# Swapping side chains on a nanobody against a Planctomycetota protein

The target is the Verruc_Plancto-restricted protein from Planctomycetota bacterium.

Target sequence: MNDALEERLGTLCRRDPRYTRNAYTFVLEALDRTIQRLEAARTTSRHVGGKELLAGIRDFGRERFGPMAKEVFNHWGVLATEDFGQIVFNMISIGLLQRRPQDSIQDFADGYDFERVFERDYRVRVPWEELKS

Starting nanobody, numbered sequentially: QVQLVESGGGLVQAGGSLRLSCGASGTILSLFNAGWYRQASGKQRELVASIFVTGRTDYADSVKGRFTISRDNAKNTVYLQMNSLKPEDTAVYYCKASELSLSGDLDYWGQGTQVTVSS

Co-folded model of the target and the binder:
Amino acid sequence: MNDALEERLGTLCRRDPRYTRNAYTFVLEALDRTIQRLEAARTTSRHVGGKELLAGIRDFGRERFGPMAKEVFNHWGVLATEDFGQIVFNMISIGLLQRRPQDSIQDFADGYDFERVFERDYRVRVPWEELKS
Amino acid sequence: QVQLVESGGGLVQAGGSLRLSCGASGTILSLFNAGWYRQASGKQRELVASIFVTGRTDYADSVKGRFTISRDNAKNTVYLQMNSLKPEDTAVYYCKASELSLSGDLDYWGQGTQVTVSS
């Protein structure tokens, strides 16, 4: 258990009660996974902007929660991709997460819809229901 | 200014154990992702073990079950316990700490400590 992290999560939740501890730790793990993927791909840019992080969150959310990802996110207080942006910038505001000049909360205005992204995969995986009837 | 200092390297017989330490000054290391990398002569630097800020750990396949990464927040130190050492573990071991950041550009490295495993 990381006591320094737990103290910072407590501060975050007190300052902004919209989001749970799990929302913050999920984003931190998604960020780490996204950085690892970019490093392995050896791209010309290693910058993880909001758009790259949102793609990582989508993929990690599918991996961890499958078709239930939207429901889990909603339980955490996360209703749209903009909430992930707010979570990131909440962490920046207390020094838990560092910001570069090119980092902007507007990068999280990617706008993918949780229902479309996560429930679309679920509907595709119910083959009997795909038939016309 | 962030500074990382490794210690605990040395010469050891195959089958032996060593514990590497990575101490930090100028920051709270517990709020960083941390890891150990190694570089054998003539080879690329490779990840050995990492410890995420939430406590999750990852290991290279070649060291799983033999090496353990851990963190002591009170001492601002990250450890690598290396057991059942083999000659192929011979390398310079580097501590890396990464700031939590939207970019992966804020990495800090120690100067390295030599580990030599004799057959």
């Amino acid at each position: 258990m990381n006591d320094a992290l737990e103290e910072r999560l407590g501060t975050l939740c007190r300052r902004d009660p919209r989001y749970t501890r799990n929302a913050y730790t999920f984003v931190l793990e998604a960020l780490d996974r996204t950085i690892q993927r970019l490093e392995a791909a050896r791209t010309t840019s290693r910058h993880v902007g909001g758009k790259e992080l949102l793609a990582g969150i989508r993929d990690f959310g599918r991996e961890r929660f499958g078709p239930m990802a939207k429901e889990v996110f909603n339980h955490w207080g996360v209703l749209a991709t903009e909430d992930f942006g707010q979570i990131v910038f909440n962490m920046i505001s207390i020094g838990l997460l560092q910001r570069r000049p090119q980092d902007s909360i507007q990068d999280f205005a990617d706008g993918y819809d949780f229902e479309r992204v996560f429930e679309r995969d679920y509907r595709v995986r119910v083959p009997w229901e795909e038939l016309k009837s | 200014q962030v500074q990382l200092v490794e210690s605990g390297g040395g010469l050891v017989q195959a089958g032996g154990s060593l514990r590497l330490s990575c101490g930090a000054s100028g920051t709270i290391l517990s709020l960083f992702n941390a890891g150990w990398y190694r570089q054998a002569s003539g080879k690329q630097r490779e990840l050995v073990a990492s410890i995420f800020v939430t406590g999750r750990t990852d290991y290279a396949d070649s060291v799983k079950g033999r090496f353990t990464i851990s963190r002591d927040n009170a001492k601002n130190t990250v450890y690598l316990q290396m057991n059942s050492l083999k000659p192929e573990d011979t390398a310079v071991y580097y501590c890396k700490a990464s700031e939590l950041s939207l970019s992966g550009d804020l990495d800090y490295w120690g100067q390295g400590t030599q580990v030599t495993v004799s057959s």

Every structure and binding outcome here comes from computation, not measurement.

## Design 1: Arg56Asn and Asp105Gln

The Arg56Asn, Asp105Gln variant is predicted to bind about as well as the starting nanobody, which remains the parent sequence. In CDR2, Arg56's salt bridges to target Glu29 and Asp32 give way to a hydrogen bond with Glu29. In CDR3, Gln105 settles against target Ile35, possibly compensating.

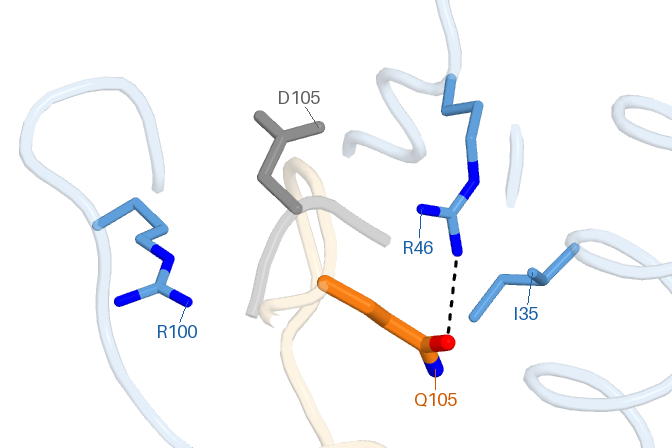
Asp105Gln, with the old side chain gray, the new one orange, and target Ile35, Arg46 and Arg100 blue. Dashes in these pictures mark polar contacts in a single prediction; only those that persist from model to model count as bonds in the text.

## Design 2: Ser103Tyr

With Ser103Tyr installed, the nanobody is modelled as a roughly equivalent binder. Serine's hydrogen bond to target Arg100 is replaced by packing against target His47, Arg99 and Arg100. The trade appears even, and serine stays.

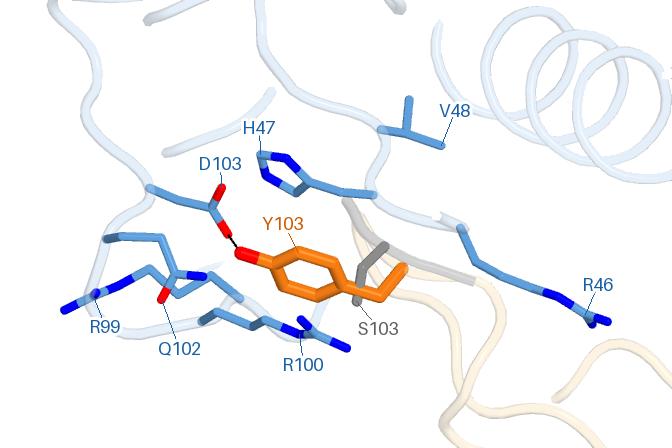
Ser103Tyr beside target His47, Arg99 and Arg100.

## Design 3: Gly104Ser and Leu106Phe

Gly104Ser and Leu106Phe are expected to leave binding essentially unchanged. Ser104 hydrogen-bonds to the backbone of target Arg46, while Phe106 loses leucine's contact with target Gln98. These effects may cancel, and neither swap is kept.

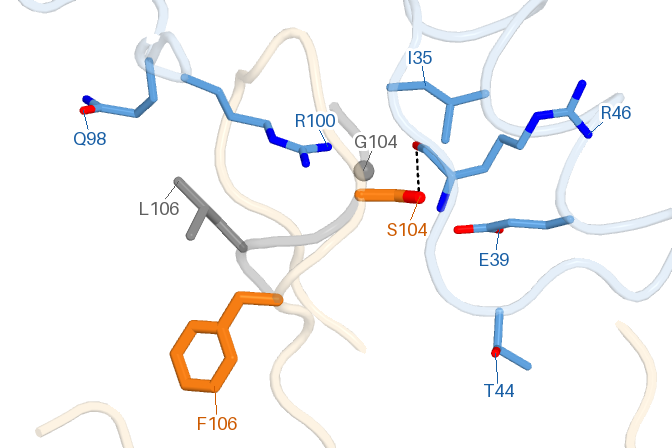
Gly104Ser and Leu106Phe near target Arg46, Gln98 and Arg100.

## Design 4: Phe52Asn, Thr54Ile and Leu102Tyr

The variant combining Phe52Asn, Thr54Ile and Leu102Tyr about matches the parent sequence in predicted binding and is set aside. Asn52 exchanges aromatic packing for a hydrogen bond to target Asp32. Ile54 touches target Met1, Thr25 and Leu28 but cannot keep threonine's hydrogen bond to Glu29. Tyr102 reaches target Phe89, Ile92 and Phe108, its backbone pairing with target Gln98 instead of Val48. Individual gains could be hiding losses.

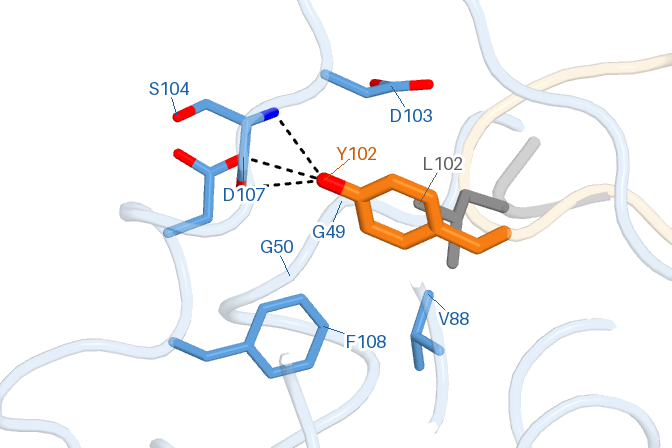
Leu102Tyr among target Val88, Asp103, Asp107 and Phe108.

## Design 5: Leu102Trp

With Leu102Trp alone, the nanobody is predicted to be an inferior binder, so leucine stays. Tryptophan reaches target Gly49, Gly50 and Phe108 but gives up Leu97 and the backbone hydrogen bond with Val48. Unlike tyrosine, it gains no replacement hydrogen bonds, which may explain the cost.

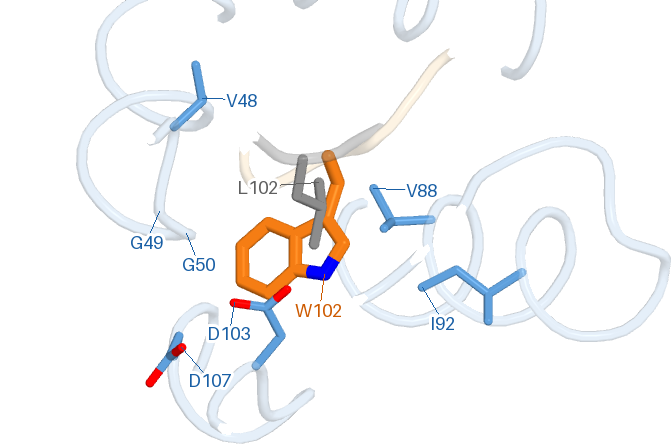
Leu102Trp among target Val48, Gly49, Gly50 and Val88.

## Design 6: Gly104Trp

Gly104Trp is expected to strengthen the complex and joins the parent sequence. Glycine only grazes target Ile35 and Arg46. Tryptophan spreads over the target's helical Ile35, Leu38 and Glu39 and its loop from Ser45 to Val48, forming a backbone hydrogen bond with Arg46. Ser104 makes that bond in design 3 without a net gain, so the broad ring's packing is the likelier benefit.

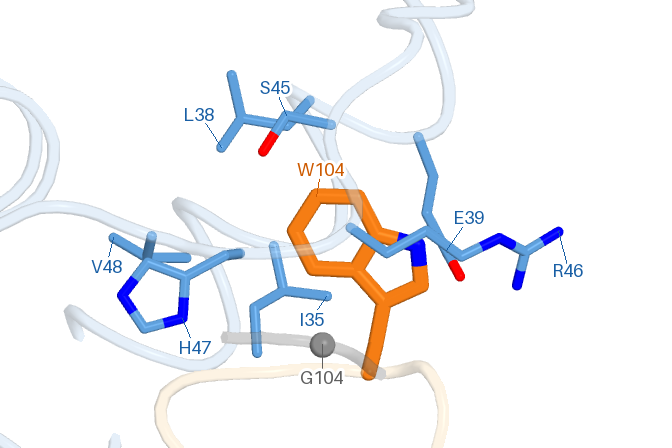
Gly104Trp beside target Ile35, Leu38, Glu39 and Arg46.

## Design 7: Ser30Asn and Asn33Asp

The Ser30Asn, Asn33Asp variant is predicted to bind tighter than the parent sequence, and both CDR1 swaps carry forward. Asn30 retains the backbone hydrogen bond to target Asn2 and adds contact with Ala4. Asp33 sits near target Asp32, where like charges should repel. Packing gained elsewhere, including binder Leu31 against target Leu96, may outweigh that, but neither swap can be credited alone.

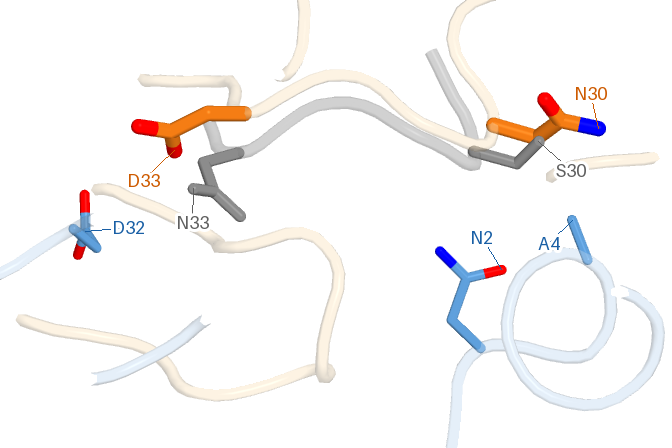
Ser30Asn and Asn33Asp with target Asn2, Ala4 and Asp32.

## Design 8: Asn30Ala and Trp104Gly

With Asn30Ala and Trp104Gly installed, the modelled binder is weaker, and both are dropped. Ala30 preserves the backbone bond to target Asn2 but leaves Ala4. Gly104 merely brushes target Arg46. Losing tryptophan's packing is the probable cause, though this pair cannot establish it.

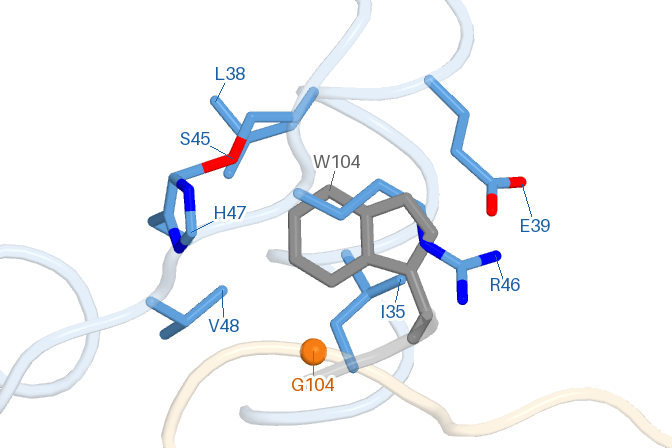
Trp104Gly near target Ile35, Leu38 and Arg46.

## Design 9: Phe52Tyr, Glu99Asp and Ser101Val

Phe52Tyr, Glu99Asp and Ser101Val together are expected to weaken the complex greatly and are discarded. In the parent sequence, Phe52 lies against target Leu28, Glu29 and Asp32, while binder Glu99 and Ser101 make only glancing contact. The variant cannot be placed reliably on the target, so contacts do not reveal which swap is responsible.

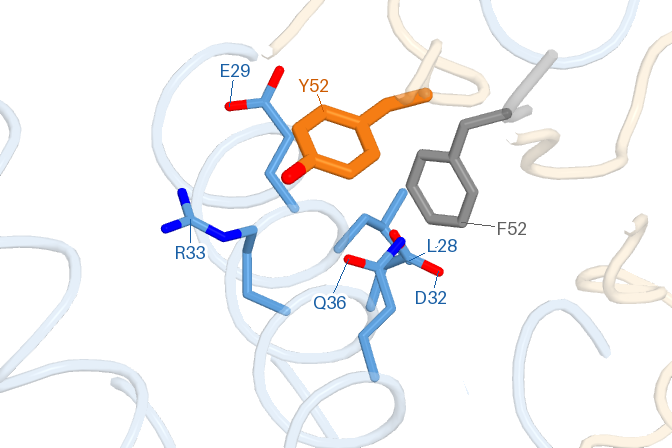
Phe52Tyr near target Leu28, Glu29, Asp32 and Gln36.

## Design 10: Asn30Asp, Thr54Ser and Leu102Glu

The Asn30Asp, Thr54Ser, Leu102Glu variant is predicted to bind far more weakly, leaving the parent sequence in place. Its binding geometry is uncertain. Binder Leu102 normally nestles against target Leu31, Leu97, Arg99 and Asp103, and burying a carboxylate there could be costly. The other swaps may also disturb contacts with target Ala4 and Leu5.

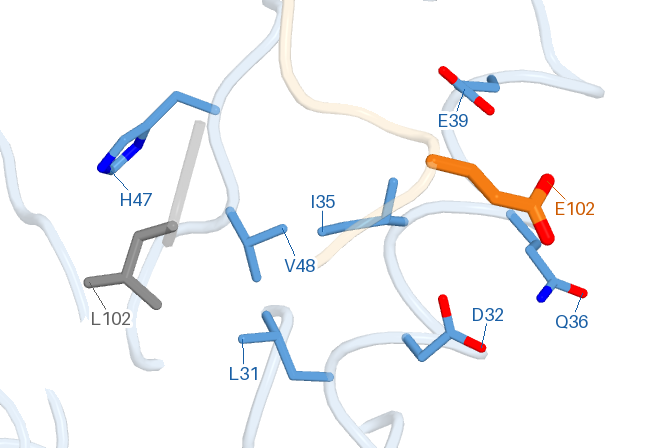
Leu102Glu, with the variant overlaid on the earlier design's pose, near target Leu31, Ile35 and Val48.

## Design 11: Leu102Ile

With Leu102Ile installed, the nanobody is computed to be a far poorer binder, with no dependable docking arrangement. Leucine, whose backbone bonds to target Val48 and Gln98, is retained. Isoleucine is similarly hydrophobic but branches closer to the backbone, suggesting that shape matters here even at equal size.

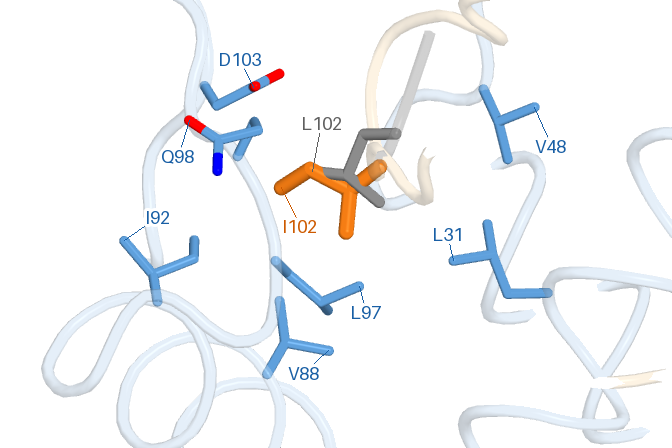
Leu102Ile among target Leu31, Val48, Leu97 and Gln98.

## Design 12: Trp104Gly

Trp104Gly alone is expected to weaken the complex sharply and is rejected. Glycine keeps a backbone hydrogen bond to target Arg46 but loses the packing across Ile35, Leu38, Glu39, His47 and Val48, supporting the ring's importance. The contacts do not explain why design 8, which also removes it, suffers less.

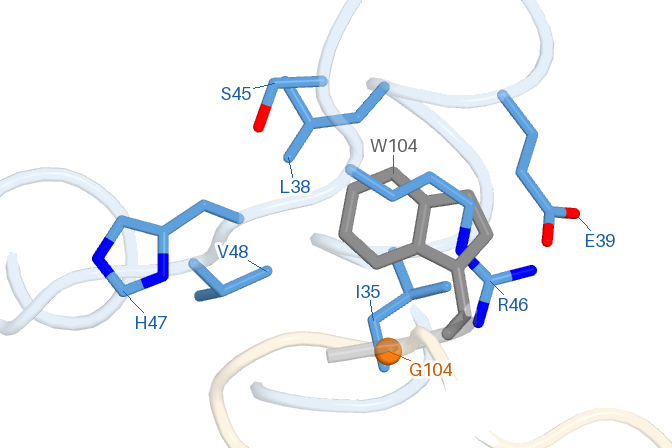
Trp104Gly beside target Ile35, Glu39, Arg46 and Val48.

## Design 13: Trp104Leu

Against the parent sequence, the Trp104Leu variant has much weaker predicted binding, so tryptophan stays. Leucine touches only target Ile35 and Arg46 and lacks the backbone bond. A smaller hydrophobic side chain apparently cannot cover enough of the helix and loop.

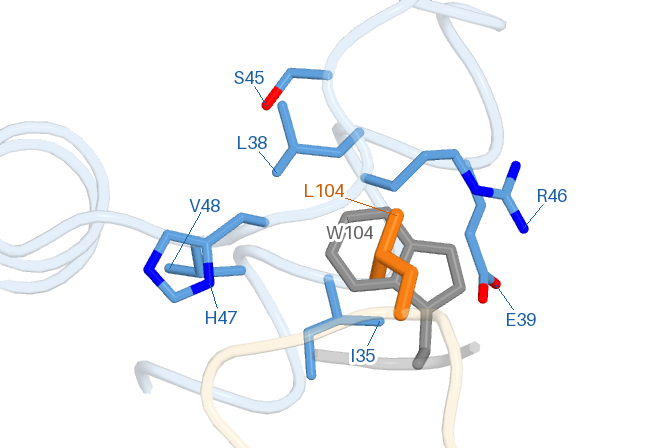
Trp104Leu beside target Ile35, Leu38, Arg46 and Val48.

## Design 14: Asn30Ala, Phe52Tyr and Ser101Ala

With Asn30Ala, Phe52Tyr and Ser101Ala installed, the nanobody is predicted to be a superior binder and becomes the parent sequence. Ala30 keeps the backbone bond to target Asn2. Tyr52 leaves target Leu28 and Glu29 but stays against Asp32 and hydrogen-bonds to Gln36, which phenylalanine's side chain cannot do. Ala101 rests on target Gln98 and Arg100, while neighboring binder Leu102 gains packing with target Val48 and Leu53.

The gain belongs to the combination. Asn30Ala and Phe52Tyr each appear in an earlier losing design, so a poor group result need not condemn every member.

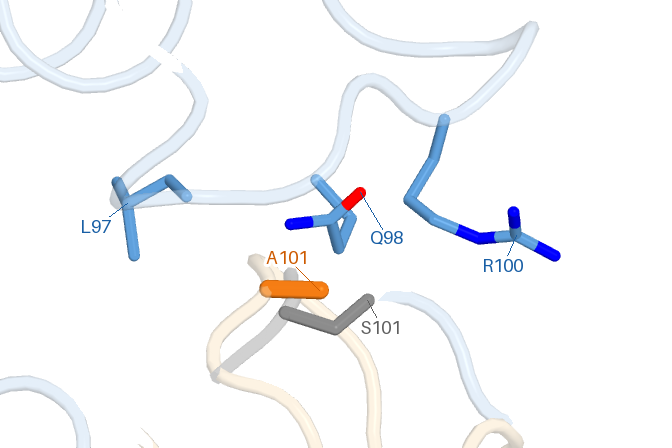
Ser101Ala with target Leu97, Gln98 and Arg100.

## Design 15: Trp104Gly and Leu106Ile

Trp104Gly and Leu106Ile are expected to weaken the complex severely, and neither is adopted. Gly104 makes a backbone hydrogen bond to target Arg100 but abandons tryptophan's patch. Ile106 loses target Gln98 and scarcely reaches Arg100. Binder Leu102 also loses its backbone bond with target Val48, suggesting a wider disturbance of CDR3.

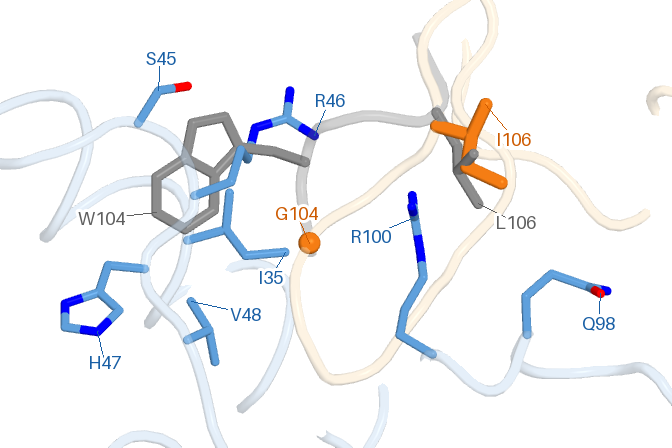
Trp104Gly and Leu106Ile near target Ile35, Arg46, Gln98 and Arg100.

## Design 16: Asp33Met, Thr54Leu and Glu99Tyr

The Asp33Met, Thr54Leu, Glu99Tyr variant is predicted to bind far more weakly than the parent sequence and is dropped. Met33 removes the like-charge pairing with target Asp32 but finds no lasting contact. Leu54 touches target Leu28 and Glu29, and Tyr99 still meets target Gln98. Hydrogen bonds from binder Tyr52 to target Gln36 and binder Asn73 to target Asn2 disappear, which may contribute, though no single swap can be blamed.

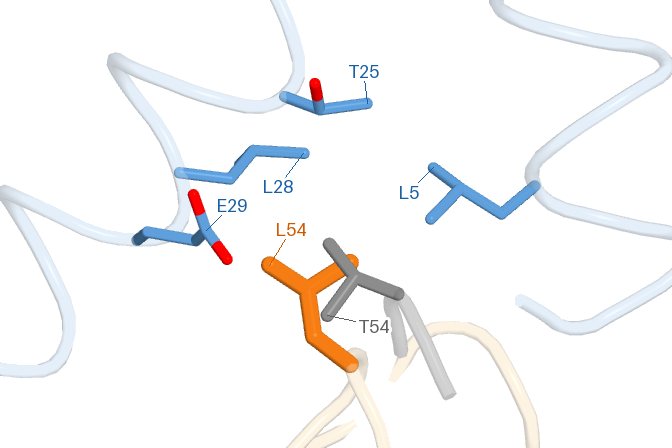
Thr54Leu near target Leu5, Thr25, Leu28 and Glu29.

## What this target wants from a binder

Design 14 is the overall best, with far stronger predicted binding than the start. Its net changes are Ser30Ala, Asn33Asp, Phe52Tyr, Ser101Ala and Gly104Trp.

Final sequence: QVQLVESGGGLVQAGGSLRLSCGASGTILALFDAGWYRQASGKQRELVASIYVTGRTDYADSVKGRFTISRDNAKNTVYLQMNSLKPEDTAVYYCKASELALSWDLDYWGQGTQVTVSS

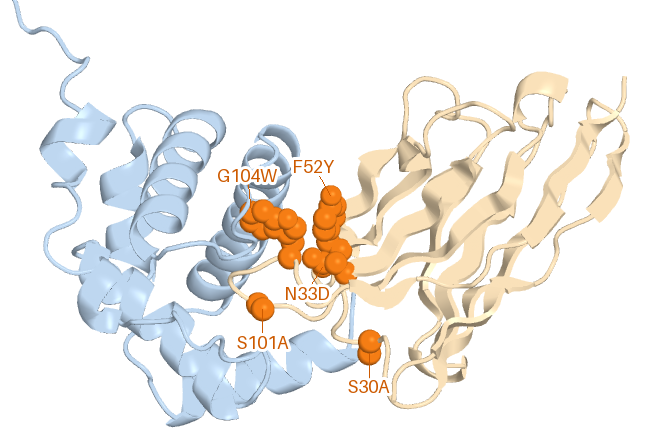
The final complex, with the target pale blue, the binder pale orange, and side chains differing from the start as orange spheres.

The predictions favor an interface carried by CDR3. Binder position 104 prefers tryptophan's broad ring, spanning the target's Ile35 helix and Arg46 loop. Position 102 suits leucine, seated among target Leu31, Val48, Leu53 and Val88, although tyrosine is tolerated in one combination. Binder Leu100, Leu102 and Trp104 also pair their backbones with target Gln98, Val48 and Arg46, respectively.

With less certainty, because they arrive in groups, the predictions favor a hydrogen-bonding aromatic at binder position 52 and a small alanine at 101, alongside Ala30 and Asp33. Position 30 holds target Asn2 through a backbone bond whether it is serine, asparagine or alanine.

They disfavor shrinking binder Trp104 to glycine or leucine, and replacing Leu102 with isoleucine, tryptophan or, possibly, a negative charge. At both positions, a hydrophobic side chain appears to need a matching shape as well.